The surface covered by this nanobody combined helices, strands and loops of its target, a toxin-activating lysine acyltransferase from Chitinibacteraceae. All structures and binding outcomes described here were computed, and none was measured.

Target sequence: MTLHEAPFSGRIDVSTQIGAIAEVLARNPRYRKFQFAAIEAWLMSPILLGQTKSFFSPTGKPVAFVSWALVNAATEQRLIDDGRYILHPSEWHEGDRLVIMDFCANEGSFRSALRLLRQQHASGTLWPEARSIRSIRRNDDGTLHHVLTWYAASPAARTAPTATSALTLDEAVAS

Starting nanobody: DVQLVESGGGLVQPGGSLRLSCAASESNVRDYANAWYRQGPGEQRELVAVIDLRGEPYYADSVKGRFTISRDNAKNMVYLLMSNLRPEDTAVYYCNRPANSPWGQGTQVTVSS

Numbering is sequential along each chain and follows no antibody scheme. Initially, the binder's CDR2 lay against the target's helical L48 and L49, while CDR3 and the framework met the target's W68, H93 and the loop around E129. Each trial modified the best design so far, called the parent sequence.

## Trial 1: G55D, N100Q, S101G

With G55D in CDR2 and N100Q and S101G in CDR3, the modelled interface improved. Position 55 had no steady contact before or after, and Q100, like the asparagine, only grazed the target. G101, however, turned a glancing contact into a backbone hydrogen bond with the target's T125, perhaps through glycine's conformational freedom. No mutation was isolated, and all three entered the parent sequence.

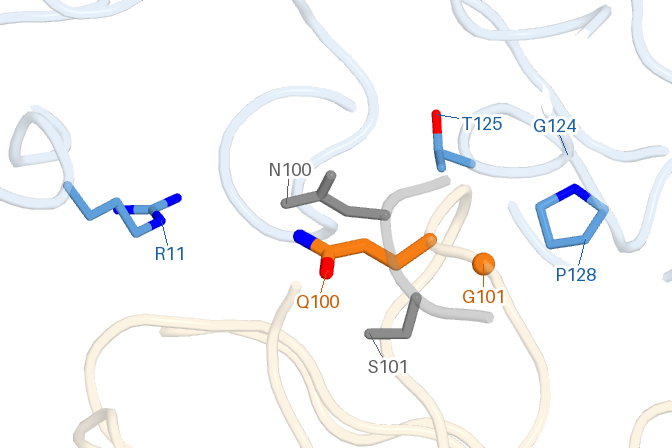
N100Q and S101G near the target's G124, T125 and P128, with old side chains gray, new ones orange and target residues blue. Dashes in these pictures mark polar contacts in a single prediction; only those that persist from model to model count as bonds in the text.

## Trial 2: D31L, P98V, A99V

D31L in CDR1, with P98V and A99V in CDR3, came out far behind in the prediction. L31 loosened the contact with the target's R11, while V98 reached more neighbors than proline had. A99 had packed against the target's W68 and made backbone hydrogen bonds to W127 and E129; V99 lost all this and met G50 instead. A branched side chain may have displaced the loop.

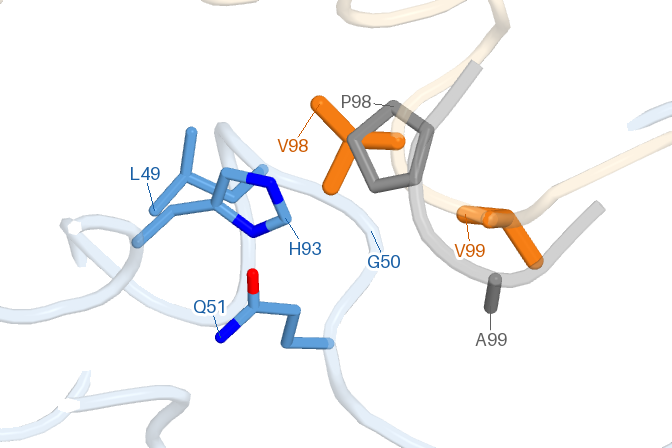
A99V and P98V near the target's L49, G50, Q51 and H93, with the old binder laid onto the new pose.

## Trial 3: N28P, V50H

N28P in CDR1 and V50H in CDR2 were together expected to enhance affinity, and both were kept. Neither residue at 28 touched the target steadily. H50 preserved valine's packing on the target's H93, added a hydrogen bond to it and reached L49, plausibly a benefit of a ring that is both flat and polar.

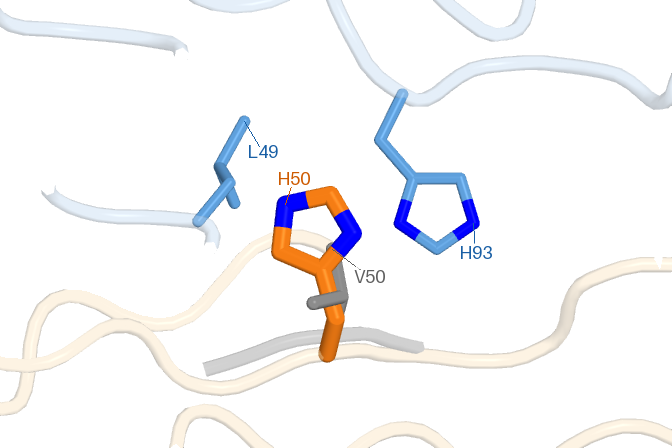
V50H beside the target's L49 and H93.

## Trial 4: R54L

R54L, alone in CDR2, made the modelled interface deteriorate sharply. Arginine had packed against the target's L48, and the variant could not be placed reliably. Leucine might seem a natural partner for leucine, so that contact does not explain the loss; arginine's length or charge may have mattered.

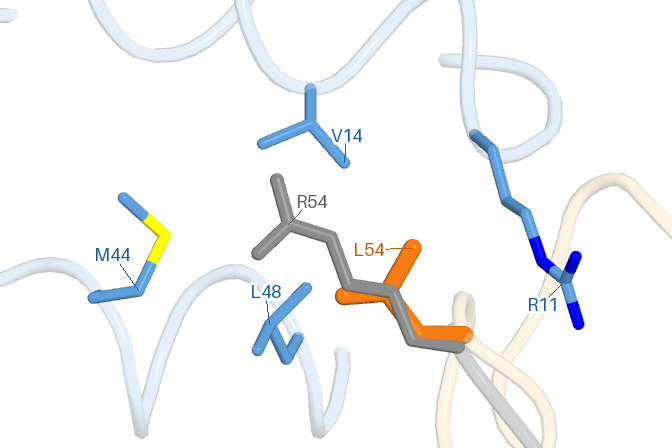
R54L with the target's R11, V14, M44 and L48.

## Trial 5: H50W

H50W was expected to reduce affinity greatly. The binder's histidine had fitted against the target's L49 and H93, but tryptophan yielded no dependable model of the complex. Its double ring was probably too large for the space.

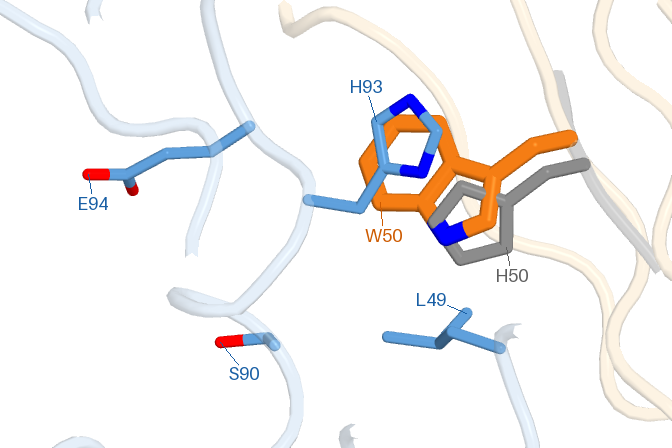
H50W among the target's L49, S90, H93 and E94.

## Trial 6: L53R, Y58P

The CDR2 pair L53R and Y58P fell far behind in the prediction, leaving the binding mode uncertain. L53 had packed on the target's V14 and L48 and bonded to the L48 backbone, whereas Y58 only brushed S90. Either a charge on that hydrophobic patch or a proline distorting the binder's backbone could have been responsible.

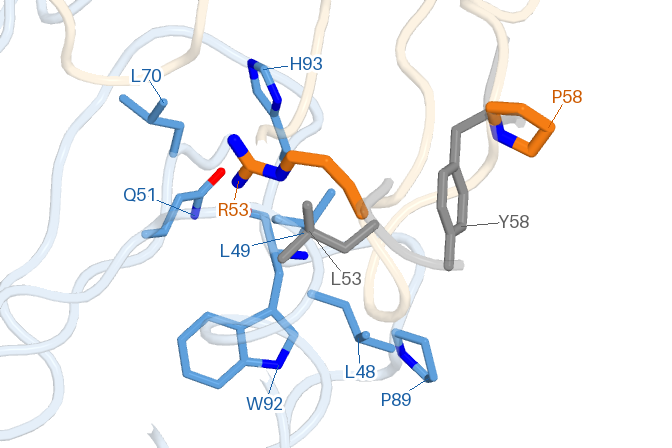
L53R and Y58P near the target's L48, L49, P89 and H93, with the variant laid onto the earlier pose.

## Trial 7: R54M, A99I, G101E

Combining R54M, A99I and G101E caused a large deterioration of the modelled interface. No convincing arrangement emerged. The binder had given up its arginine beside the target's L48 and enlarged two small residues whose backbones bonded to the T125–E129 loop, so the blame could not be divided.

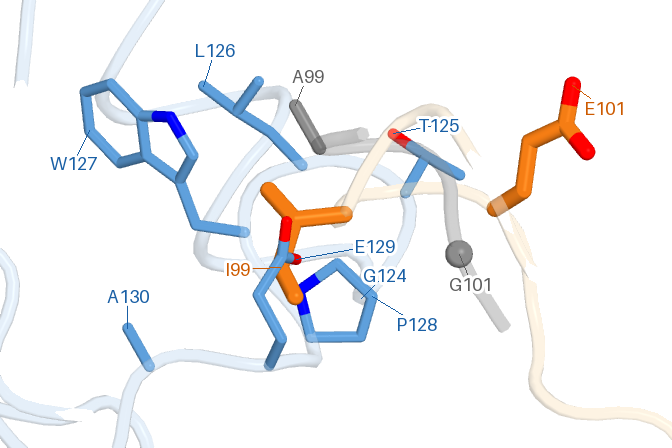
A99I and G101E along the target's G124–A130, with the variant laid onto the earlier pose.

## Trial 8: G101T

On its own, G101T came out far behind in the prediction. The backbone hydrogen bond to the target's T125 disappeared, and threonine merely skimmed P128 and E129. Since serine had also lacked this bond, it probably required a close approach or backbone shape that glycine allowed.

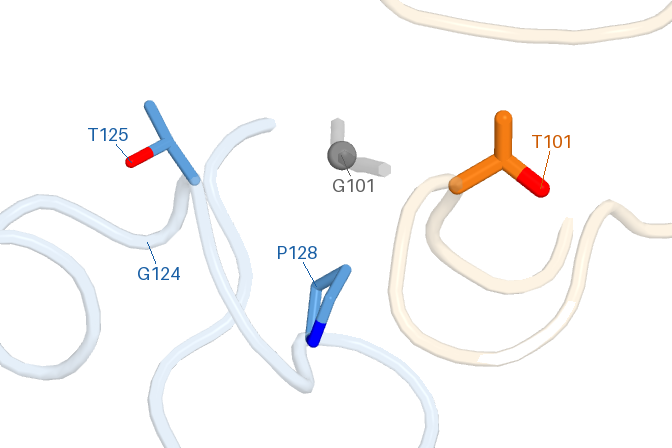
G101T beside the target's G124, T125 and P128.

## Trial 9: A99S

The modelled interface improved with A99S, which joined the parent sequence. Serine retained alanine's packing on the target's W68 and its backbone bonds to W127 and E129, and added a hydrogen bond to W68. The binder's Y37 also gained one to E129. A hydroxyl apparently supplied a polar partner without crowding the site.

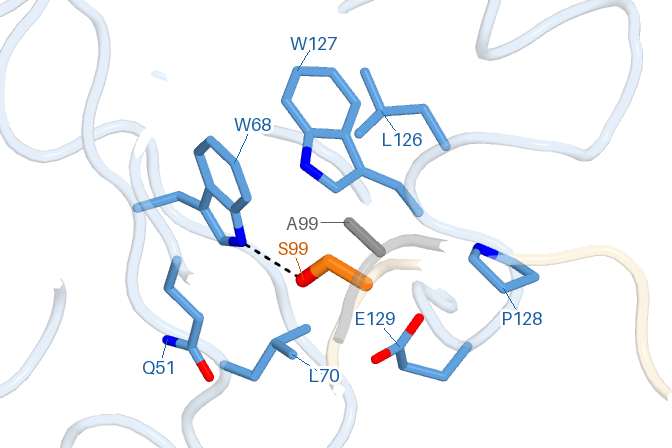
A99S near the target's W68, W127 and E129.

## Trial 10: D31M, A33V, S99F

A steep drop in affinity was predicted for D31M and A33V in CDR1, combined with S99F. The variant had no trustworthy placement. D31 had lacked a steady partner, but A33 had rested on the target's L49 and S99 against W68. Added bulk at either contact, especially a phenyl ring, may have kept the surfaces apart.

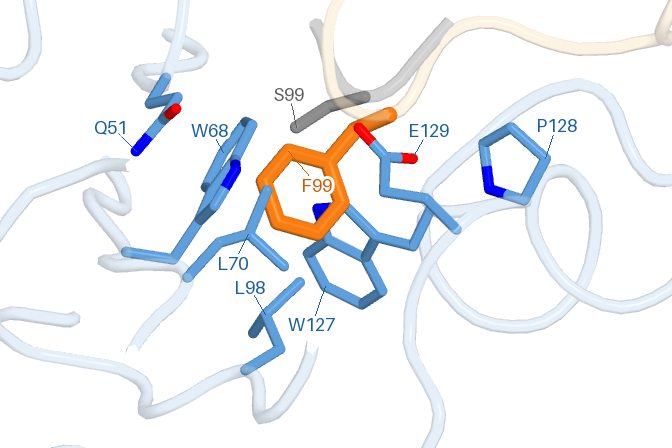
S99F near the target's W68, L70 and W127, with the variant laid onto the earlier pose.

## Trial 11: D31S, H50M, Y58E

With D31S, H50M and Y58E, the modelled interface deteriorated greatly. S31 barely reached the target's G10 and R11. M50 still packed on L49 and H93 but lost histidine's hydrogen bonds, while E58 exchanged tyrosine's packing and hydrogen bond at the target's E94 for contact with S90. Repulsion between the two glutamates may have contributed.

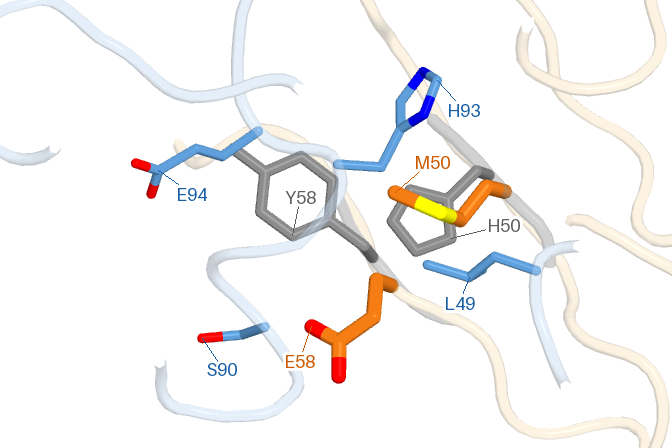
H50M and Y58E near the target's L49, S90, H93 and E94.

## Trial 12: D31R, R54Y, S99T

D31R, R54Y and S99T together finished far behind in the prediction. No reliable complex was obtained. Threonine kept a hydroxyl but added a branch where serine had fitted against the target's W68. The loss of the binder's R54, then packed on M44 and L48, could equally have accounted for the result.

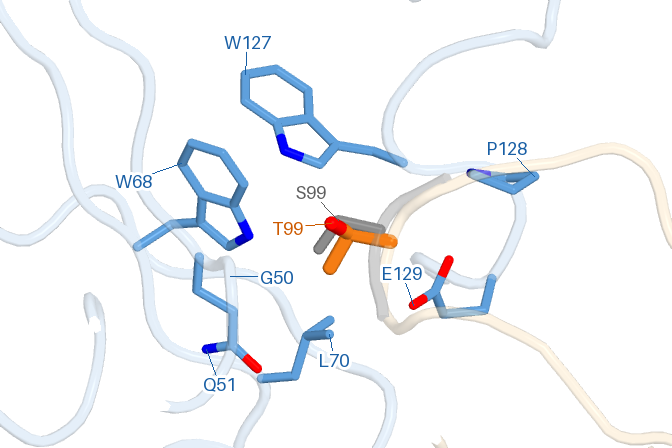
S99T near the target's W68, W127 and E129.

## Trial 13: H50V, N96M

The reversion H50V, paired with N96M in CDR3, came out ahead in the prediction, and both were carried forward. V50 packed on the target's H93 without histidine's hydrogen bonds, and the binder's Y58 shifted from E94 to P89 and S90. M96 packed against the target's P128 and E129, which asparagine had scarcely reached. That flexible, nonpolar side chain may have outweighed the lost bonds, although neither mutation was tested alone.

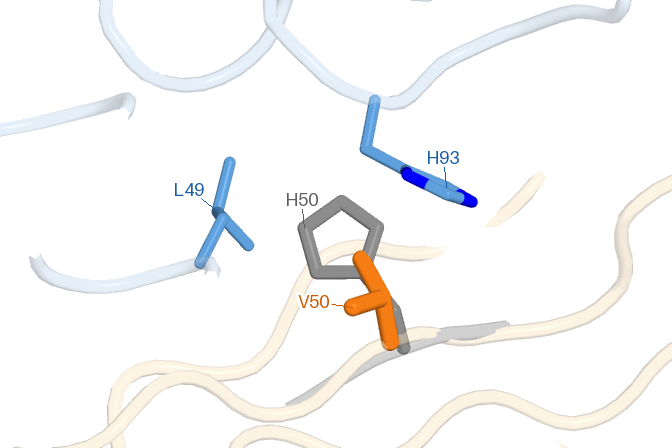
H50V beside the target's L49 and H93.

## Trial 14: S99N

S99N was expected to reduce affinity. Asparagine reproduced serine's contacts with the target's W68, W127 and E129, and only the binder's P98 lost its packing on Q51. The contacts explained little, though the larger amide may have strained the fit.

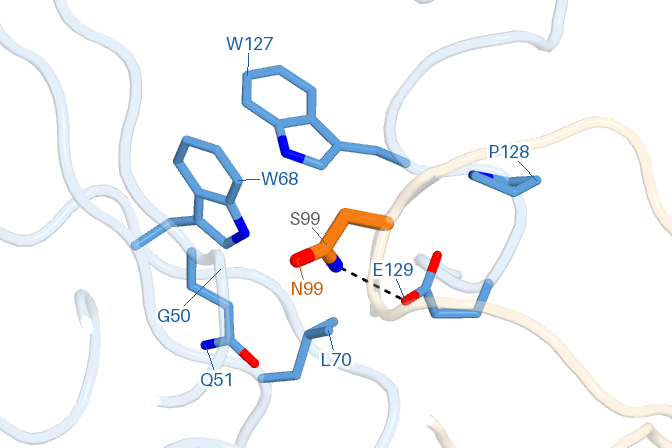
S99N near the target's Q51, W68, W127 and E129.

## Trial 15: D52F, R54I

D52F and R54I in CDR2 left the modelled interface much poorer. F52 kept aspartate's contacts with the target's L48 and L49 and added S45, while I54 still met L48. Packing therefore did not explain the decline, but every variant lacking the binder's R54 had fared badly.

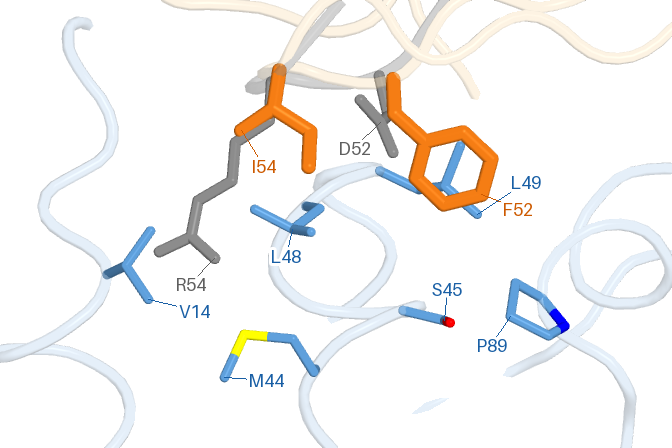
D52F and R54I near the target's M44, S45, L48 and L49.

## What the predictions favored

The best design came from trial 13, with a confidently modelled interface far ahead of the starting one. It carried N28P, G55D, N96M, A99S, N100Q and S101G.

Final nanobody: DVQLVESGGGLVQPGGSLRLSCAASESPVRDYANAWYRQGPGEQRELVAVIDLRDEPYYADSVKGRFTISRDNAKNMVYLLMSNLRPEDTAVYYCMRPSQGPWGQGTQVTVSS

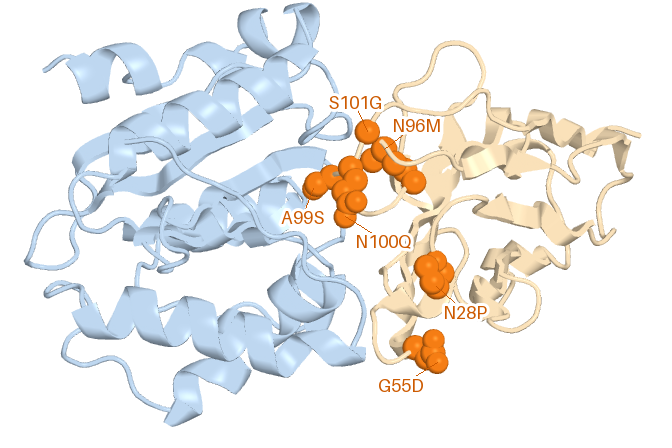
The final complex, with the target pale blue, the binder pale orange and side chains that differ from the start as orange spheres.

Against the target's W68 and T125–E129 loop, the predictions favored a closely fitting CDR3: a small serine at 99 and glycine at 101, both making backbone hydrogen bonds. Nonpolar M96 and framework W103 packed on the target's P128 and E129.

The target's L48 and L49 were covered by the binder's A33, D52, L53 and R54, while H93 met its Y37, L47, P98 and either valine or histidine at 50. Aromatic Y58 rested on the target's P89 and S90.

Single mutations argued against tryptophan at binder position 50, leucine at 54, asparagine at 99 and threonine at 101. Combined mutations suggested, less firmly, avoiding branched or bulky residues at 99 and any replacement of R54, even beside a hydrophobic patch.